The target is an isomerase from Variovorax. The binding site spans its N-terminal helices, nearby loops and an adjoining strand surface, mixing polar groups with hydrophobic patches.

Target sequence: MTHSATVQTYSSAWSQATEQGIREALALCWTPASTYTDPITPTATGPEELAAVILDFRARYPGAFIVPASQLDVHHTVGRFAWLLKSPAPLEADGTAYGLEMDGFDYVEFSEDGGRILKITGFFGPLRA

The starting design is an 88-residue minibinder: SEEEEEREELKKEARELVEEVVQVPEEDRAEVLRDAFEEMGFSEDMSKVLTLQGLAIENIYEAAGDDELVEEQIDSFVRNLLEELEEQ

Modelled complex:
Amino acid sequence: MTHSATVQTYSSAWSQATEQGIREALALCWTPASTYTDPITPTATGPEELAAVILDFRARYPGAFIVPASQLDVHHTVGRFAWLLKSPAPLEADGTAYGLEMDGFDYVEFSEDGGRILKITGFFGPLRA
Amino acid sequence: SEEEEEREELKKEARELVEEVVQVPEEDRAEVLRDAFEEMGFSEDMSKVLTLQGLAIENIYEAAGDDELVEEQIDSFVRNLLEELEEQ
Repeated sequence: MTHSATVQTYSSAWSQATEQGIREALALCWTPASTYTDPITPTATGPEELAAVILDFRARYPGAFIVPASQLDVHHTVGRFAWLLKSPAPLEADGTAYGLEMDGFDYVEFSEDGGRILKITGFFGPLRA
Repeated sequence: SEEEEEREELKKEARELVEEVVQVPEEDRAEVLRDAFEEMGFSEDMSKVLTLQGLAIENIYEAAGDDELVEEQIDSFVRNLLEELEEQ
């Protein structure tokens, strides 16, 4: 897989209709040593812990979904992309109210061949001037 | 340009596939998508990847009802598909 396909597979896990779809997507793009973190998630290691993060998100915000909102910007084994979270109910994270939409960005570290994600670090909201 | 025309045609085909798949019972959707990608000539492994991406897009289509958002996801999907084909 290209870097972009790997990120698309990862992103698809956040918008799968089923728990099995989440696990299957992560099986294709994640490793047992891969880590995920964001402002409200300290660190999830491996696909099972990340699946639990995704499932908790879906339980907290029923009907919400996350989609990529930019092309992947990549060089060597690192990258970044924007995402958009939409929810039928008001969003709140890290003490900030976002209404029904929240922008964010992910920093990505890839395996050498680009087929696996080794690390995601998420950030919420737009950059401040 | 020839690339722009190919991309636009693929986007149209992907949209039609999403609209077809949402008419299928949920338990059968993955098989329908996988069969479609295999018929297009993708390997078994790549068809699995594309199927998971397609399932996410059709779930967004049903959840959001937002044609503009769905078109953006289809556009991204087609761009990635074309990139994968170039690496063959």

The binder meets this site mainly through its third and fourth helices. Each mutant is made from, and compared with, the working design, meaning the best so far. All structures and effects on binding are computed, not measured. Residues belong to the binder unless assigned to the target.

## Mutant 1

Ser76→Pro/Glu84→Arg alters helix 4, where Ser76 grazes target Gln8, and Glu84 hydrogen-bonds to target Thr2 and rests against target Ala5. Predicted affinity falls sharply. Arg84 keeps only the alanine contact, and Pro76 has no stable partner. Lost hydrogen bonds and proline's tendency to distort helices could both contribute.

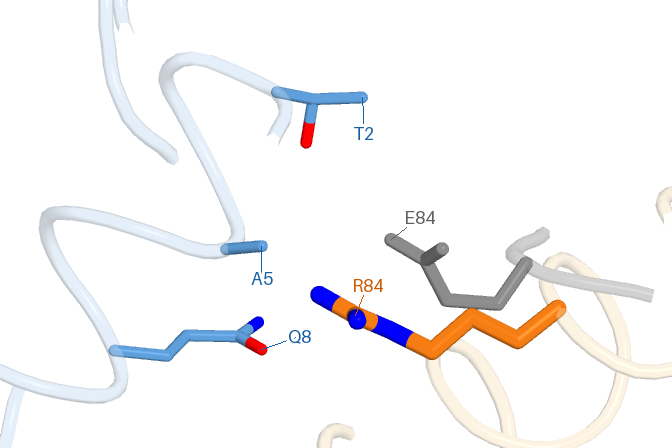
Glu84→Arg near target Thr2, Ala5 and Gln8 (blue), with the old side chain gray, the new orange, and the old binder overlaid on the new pose. Each close-up shows one of several predicted models, with close polar atoms joined by dashes; the text follows the consensus of the predictions, so the two can differ.

## Mutant 2

Asn80→Val replaces a helix 4 residue that only brushes target Ser4 and Gln8. The swap is predicted to improve binding and is kept. Valine packs against both and against target Ala5, suggesting that a compact nonpolar group fits this helix face.

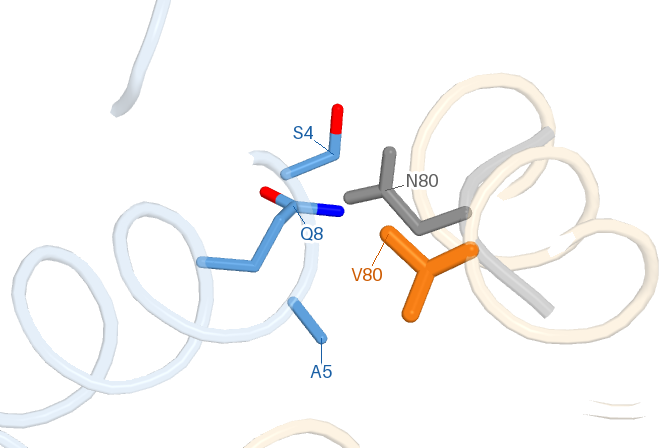
Asn80→Val beside target Ser4, Ala5 and Gln8.

## Mutant 3

Glu83→His changes a helix 4 residue hydrogen-bonded to target Thr2. It is predicted to be harmful. Histidine touches that threonine without bonding, and Glu84 loses its bond to the threonine's backbone, probably loosening the hold on the target's N-terminus.

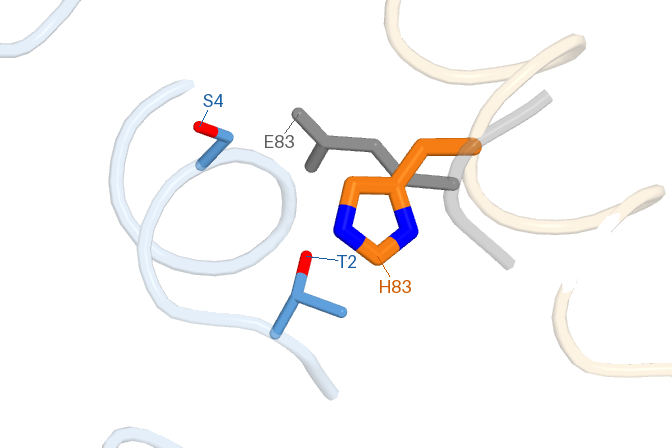
Glu83→His with target Thr2 and Ser4.

## Mutant 4

Ile60→Met alters a helix 3 residue lying against target Ser15, Phe65 and Val67. Predicted affinity falls. Methionine keeps the two hydrophobic partners but loses the serine, so branched isoleucine may fill this spot better than a flexible chain.

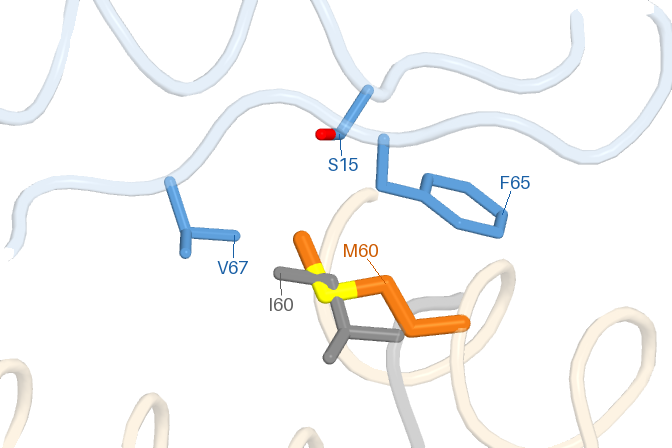
Ile60→Met with target Ser15, Phe65 and Val67.

## Mutant 5

In Glu26→Gln/Ser76→Met, the helix 2 glutamate scarcely reaches target Ala17, while the serine's backbone bonds to target Gln8. The pair is predicted to be helpful and joins the working design. Met76 lies across target Pro68, Ala69 and Ser70, whereas Gln26 stays marginal. The added packing is the likelier cause, although neither swap is tested alone.

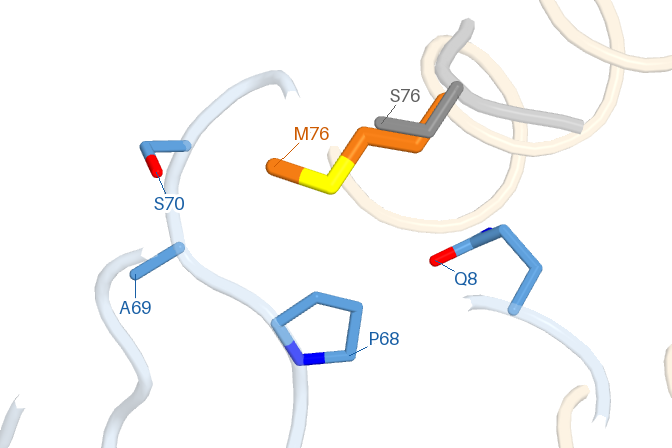
Ser76→Met with target Gln8, Pro68, Ala69 and Ser70.

## Mutant 6

Asn59→Gln/Glu83→Tyr replaces two hydrogen-bonding residues. Asn59, in helix 3, bonds to the backbone of target Ser15 and touches target Ala17; Glu83 bonds to target Thr2 and Ser4. The pair is predicted to impair binding. Gln59 retains only the alanine contact and Tyr83 finds no lasting partner, suggesting that these bonds depend on side-chain length and shape.

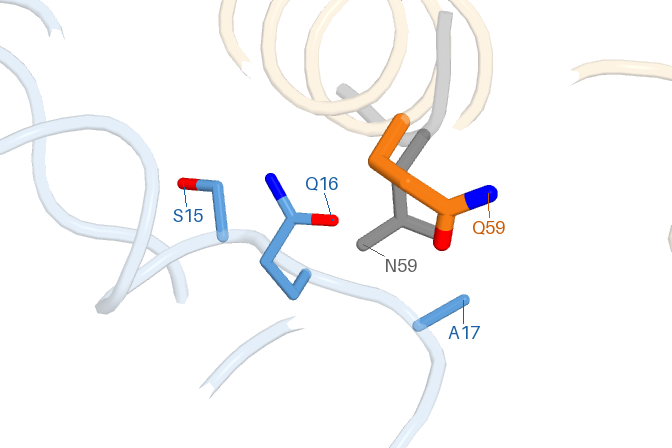
Asn59→Gln with target Ser15, Gln16 and Ala17.

## Mutant 7

Met76→Gln/Val80→Tyr changes the residues covering target Pro68 to Ser70 and target Ser4, Ala5 and Gln8, respectively. Predicted affinity falls steeply. Gln76 hardly engages, Tyr80 touches only target Ala5, and Gln53 loses its hydrogen bonds to the target. Polarity at 76, bulk at 80 or both may spoil the fit.

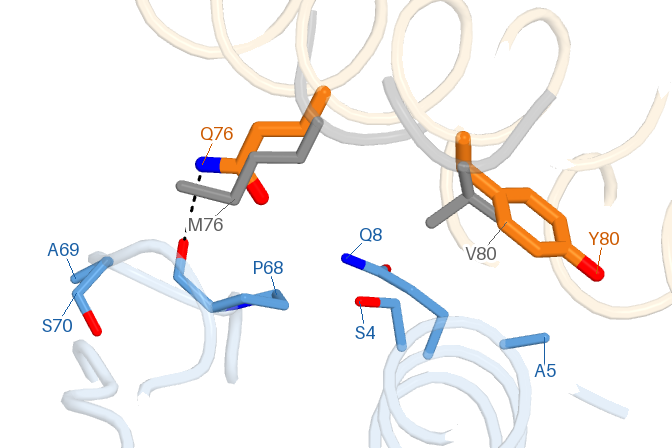
Met76→Gln/Val80→Tyr with target Ser4, Ala5, Gln8 and Pro68 to Ser70.

## Mutant 8

Gln53→Ile/Leu69→Ala spans both interface helices. Gln53, in helix 3, touches target Gln8 and bonds to target Thr9 and the backbone of target Ala5; Leu69 rests on target Phe65. The pair is predicted to be very harmful. Neither replacement holds a contact, and the salt bridge from Asp66 to target Lys86 disappears. Either swap could be responsible.

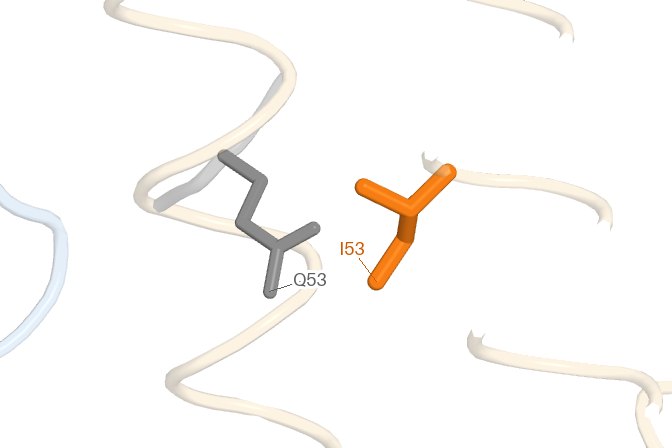
Gln53→Ile, with the old binder overlaid on the new pose and no target residue drawn.

## Mutant 9

Val49→Ala trims a helix 3 residue touching target Met1. It is predicted to be harmless but is not kept. Alanine only skims the target, implying that valine's contact contributes little here.

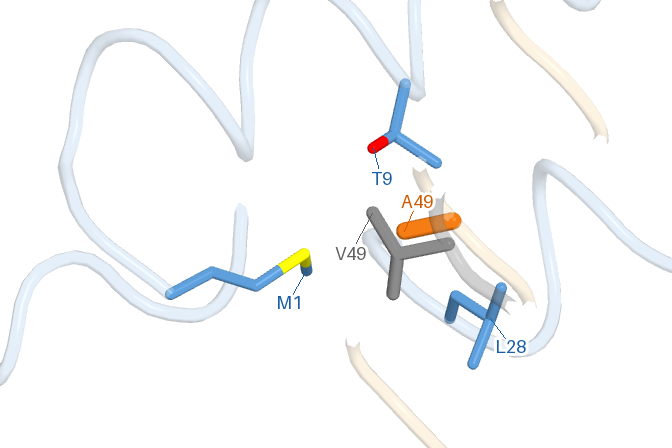
Val49→Ala with target Met1, Thr9 and Leu28.

## Mutant 10

Gln53→Ile now comes alone, removing the amide that bonds to target Ala5 and Thr9. Predicted affinity is essentially unchanged, and glutamine stays. Isoleucine packs against target Gln8 and Thr9, perhaps offsetting the lost bonds. This points to Leu69→Ala, alone or in combination, as the problem in mutant 8.

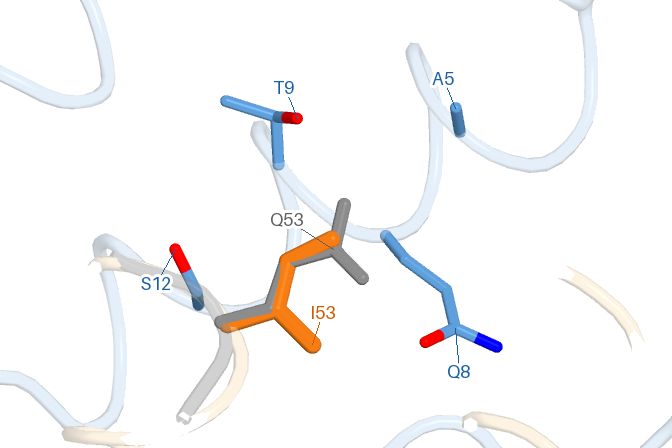
Gln53→Ile with target Ala5, Gln8, Thr9 and Ser12.

## Mutant 11

Leu69→Trp/Glu84→Thr replaces the leucine on target Phe65 and the glutamate bonded to target Thr2. Predicted affinity falls. Tryptophan reaches target Phe65, Val67 and Lys86, but Thr84 makes no hydrogen bonds to the target, and the Asp66 salt bridge is lost. These polar losses may outweigh the wider packing.

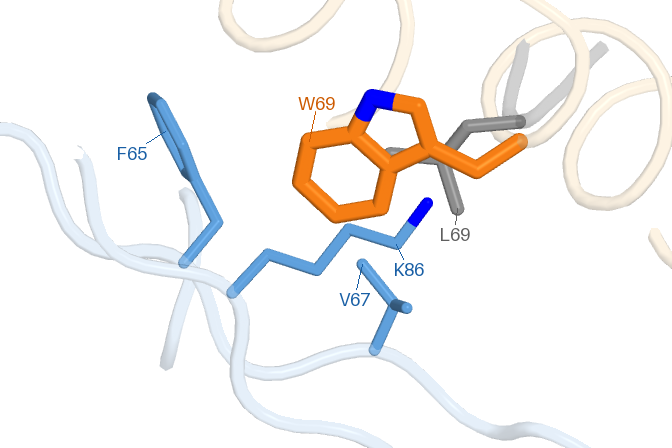
Leu69→Trp with target Phe65, Val67 and Lys86.

## Mutant 12

Glu87→Tyr, near the end of helix 4, changes a residue resting on target Thr2. The predicted effect is neutral, and the swap is dropped. Tyrosine makes the same contact, which apparently needs no charge.

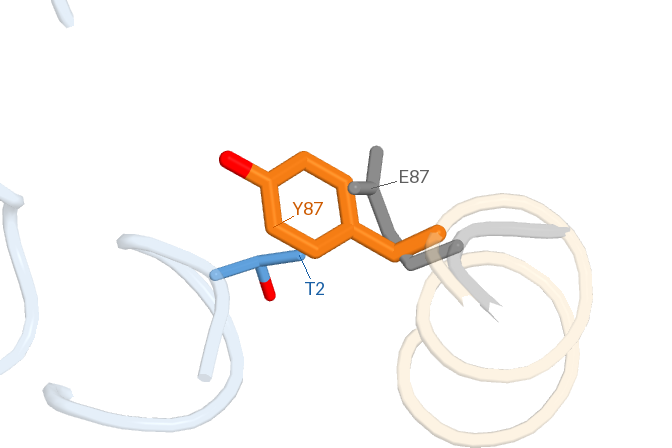
Glu87→Tyr beside target Thr2.

## Mutant 13

Leu55→Ser/Arg79→His alters residues in helices 3 and 4 that graze target Gln16 and Gln71, respectively. Together the swaps are predicted to impair binding. Both replacements remain peripheral, so their contacts do not explain the result; weaker helix formation is one possibility.

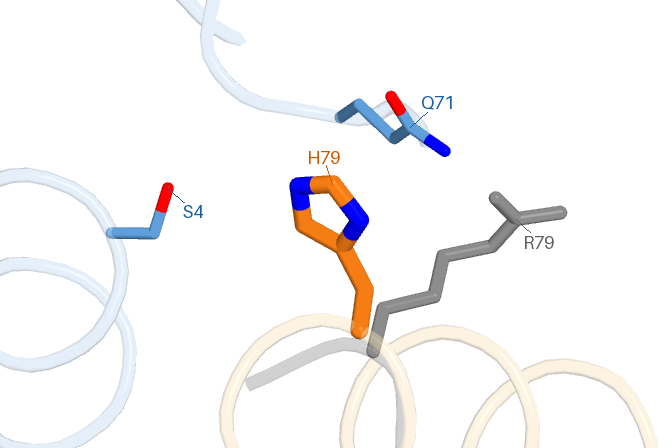
Arg79→His with target Ser4 and Gln71.

## Mutant 14

Ala64→Met/Glu87→Lys changes a helix 3 contact with target Phe65 and the helix 4 contact with target Thr2. Predicted affinity holds steady, and neither is adopted. Met64 meets target Lys86 instead, seemingly an even trade, while Lys87 keeps its partner despite the reversed charge.

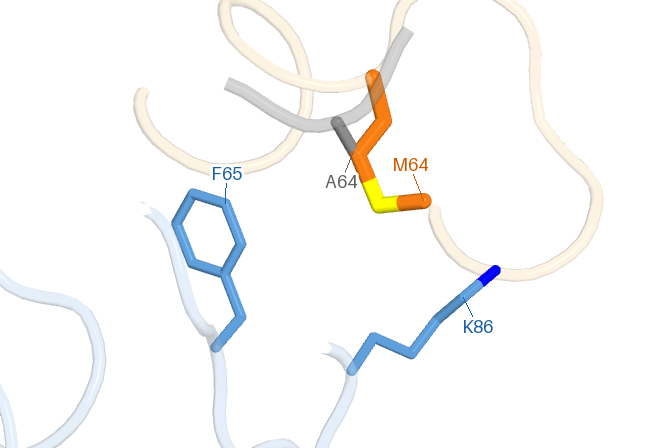
Ala64→Met with target Phe65 and Lys86.

## Mutant 15

Leu55→His/Asn59→Asp replaces the leucine skirting target Gln16 and the asparagine bonded to the backbone of target Ser15. The pair is predicted to impair binding severely. No reliable pose emerges, so new contacts cannot be assigned. Aspartate's inability to donate a hydrogen bond to a backbone carbonyl may matter, though histidine could also contribute.

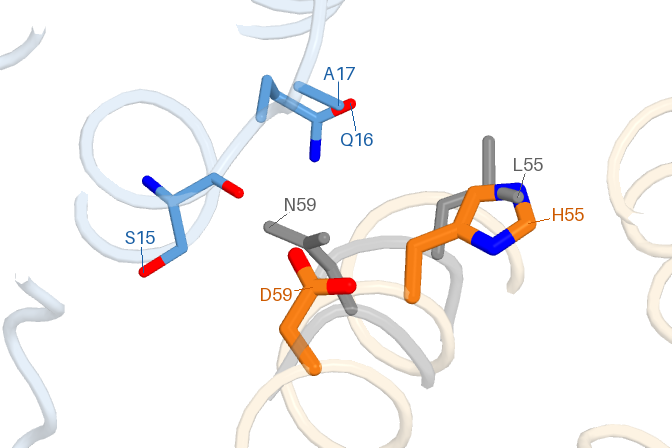
Leu55→His/Asn59→Asp with target Ser15, Gln16 and Ala17.

## Mutant 16

Ala56→Ser/Val80→Thr adds hydroxyls where Ala56, in helix 3, meets target Ser12 and Ser15, and Val80 meets target Ser4, Ala5 and Gln8. A large fall in predicted affinity follows. These contacts persist, and Thr80 even bonds to target Gln8. Burying hydroxyls may cost more in lost hydration than that bond repays.

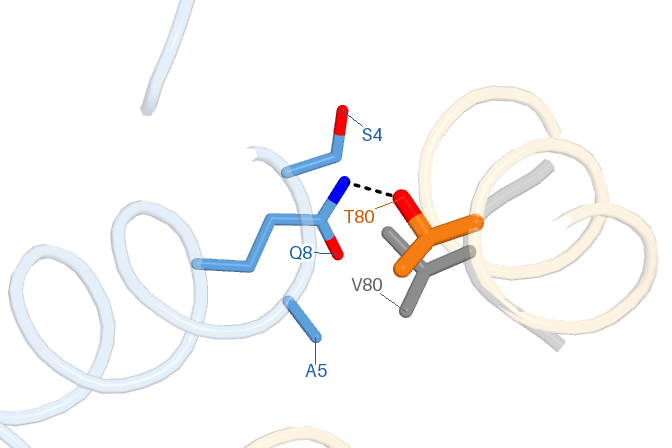
Val80→Thr with target Ser4, Ala5 and Gln8.

## Mutant 17

Arg79→Asn shortens a side chain that just reaches target Gln71. It is predicted to be harmless but is not retained. Asparagine is equally peripheral, suggesting that arginine's charge is dispensable.

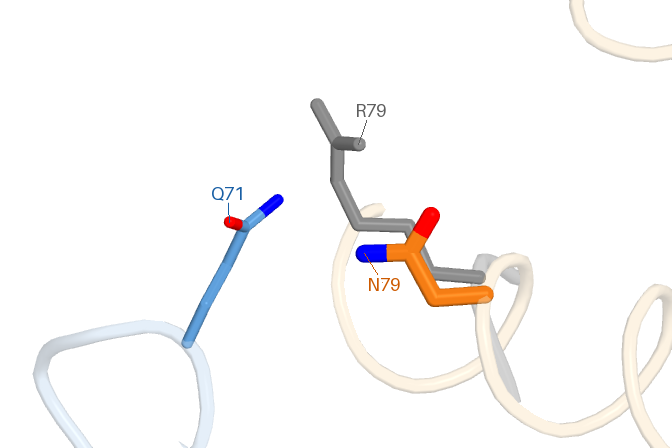
Arg79→Asn beside target Gln71.

## Mutant 18

Ile60→Ser/Arg79→Lys changes the isoleucine on target Ser15, Phe65 and Val67, and the arginine near target Gln71. Predicted affinity falls greatly. Ser60 keeps only the phenylalanine, neighboring contacts rearrange, and Lys79 stays marginal. Since position 79 tolerates asparagine, lost hydrophobic bulk at 60 is the likelier cause.

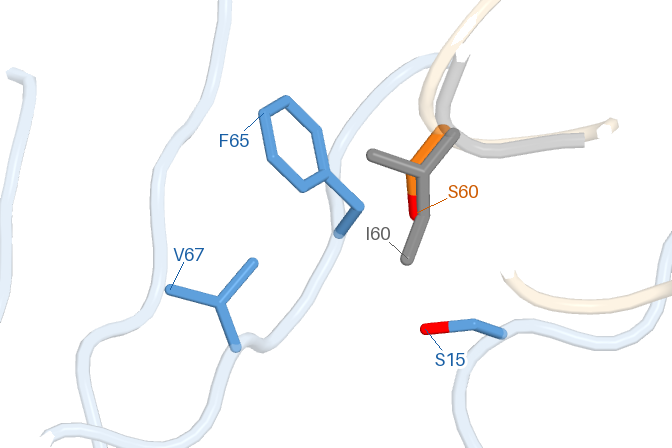
Ile60→Ser with target Ser15, Phe65 and Val67.

## Mutant 19

Leu52→Ala/Glu84→Asp shortens two side chains. Leu52, in helix 3, contacts target Glu24, Ala25 and Leu28, and its backbone bonds to target Gln16; Glu84 bonds to target Thr2. Predicted affinity rises, and both swaps are kept. Ala52 packs only against target Ala25 but adds a backbone bond to target Ser12, while Asp84 preserves both threonine bonds. Shorter side chains may let the helices settle closer, though neither swap is isolated.

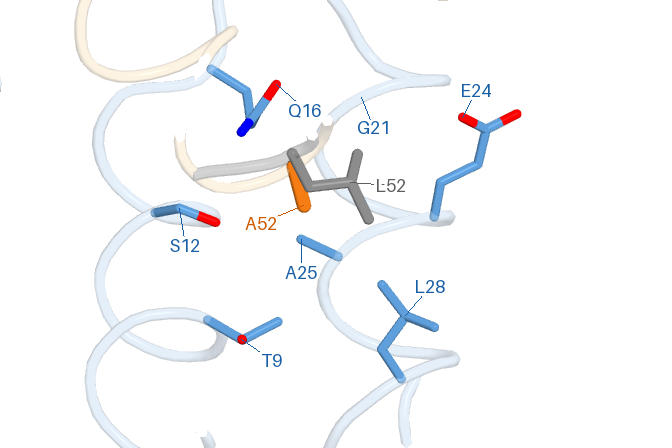
Leu52→Ala with target residues including Ser12, Gln16, Glu24, Ala25 and Leu28.

## The resulting design

The best design carries Glu26→Gln/Leu52→Ala/Ser76→Met/Asn80→Val/Glu84→Asp and is predicted to bind far better than the start, with a confidently modelled interface.

Final sequence: SEEEEEREELKKEARELVEEVVQVPQEDRAEVLRDAFEEMGFSEDMSKVLTAQGLAIENIYEAAGDDELVEEQIDMFVRVLLEDLEEQ

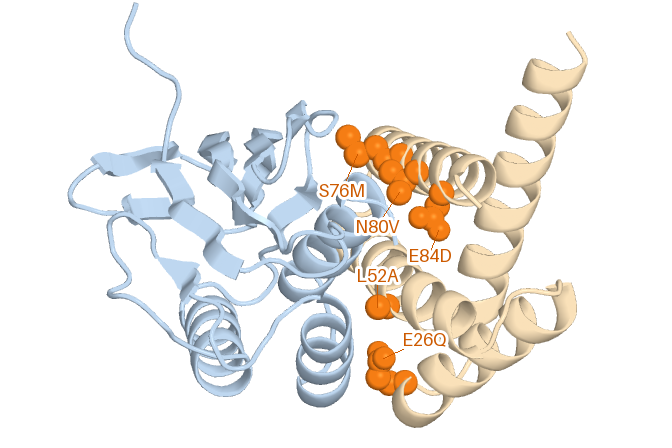
The final complex, with the target pale blue, the binder pale orange and side chains that differ from the start as orange spheres.

The predictions favor well-fitted nonpolar side chains along helices 3 and 4. Ile60 and Leu69 cover the patch around target Phe65, Met76 reaches target Pro68 to Ser70, and compact Val80, Ala56 and Ala52 face the target's helices. Favored polar contacts are Asn59's amide at the backbone of target Ser15 and an acid at 84 bonded to target Thr2. Glutamate also fares better than histidine at 83, although its contacts fade in the final model.

Positions 49, 53, 64, 79 and 87 each tolerate at least one alternative. The predictions argue against polar groups at the packing positions, a bulky ring at 80, trimming Leu69, proline within helix 4 and losing the hydrogen bonds at 59 or 84, though these cautions rest on paired swaps.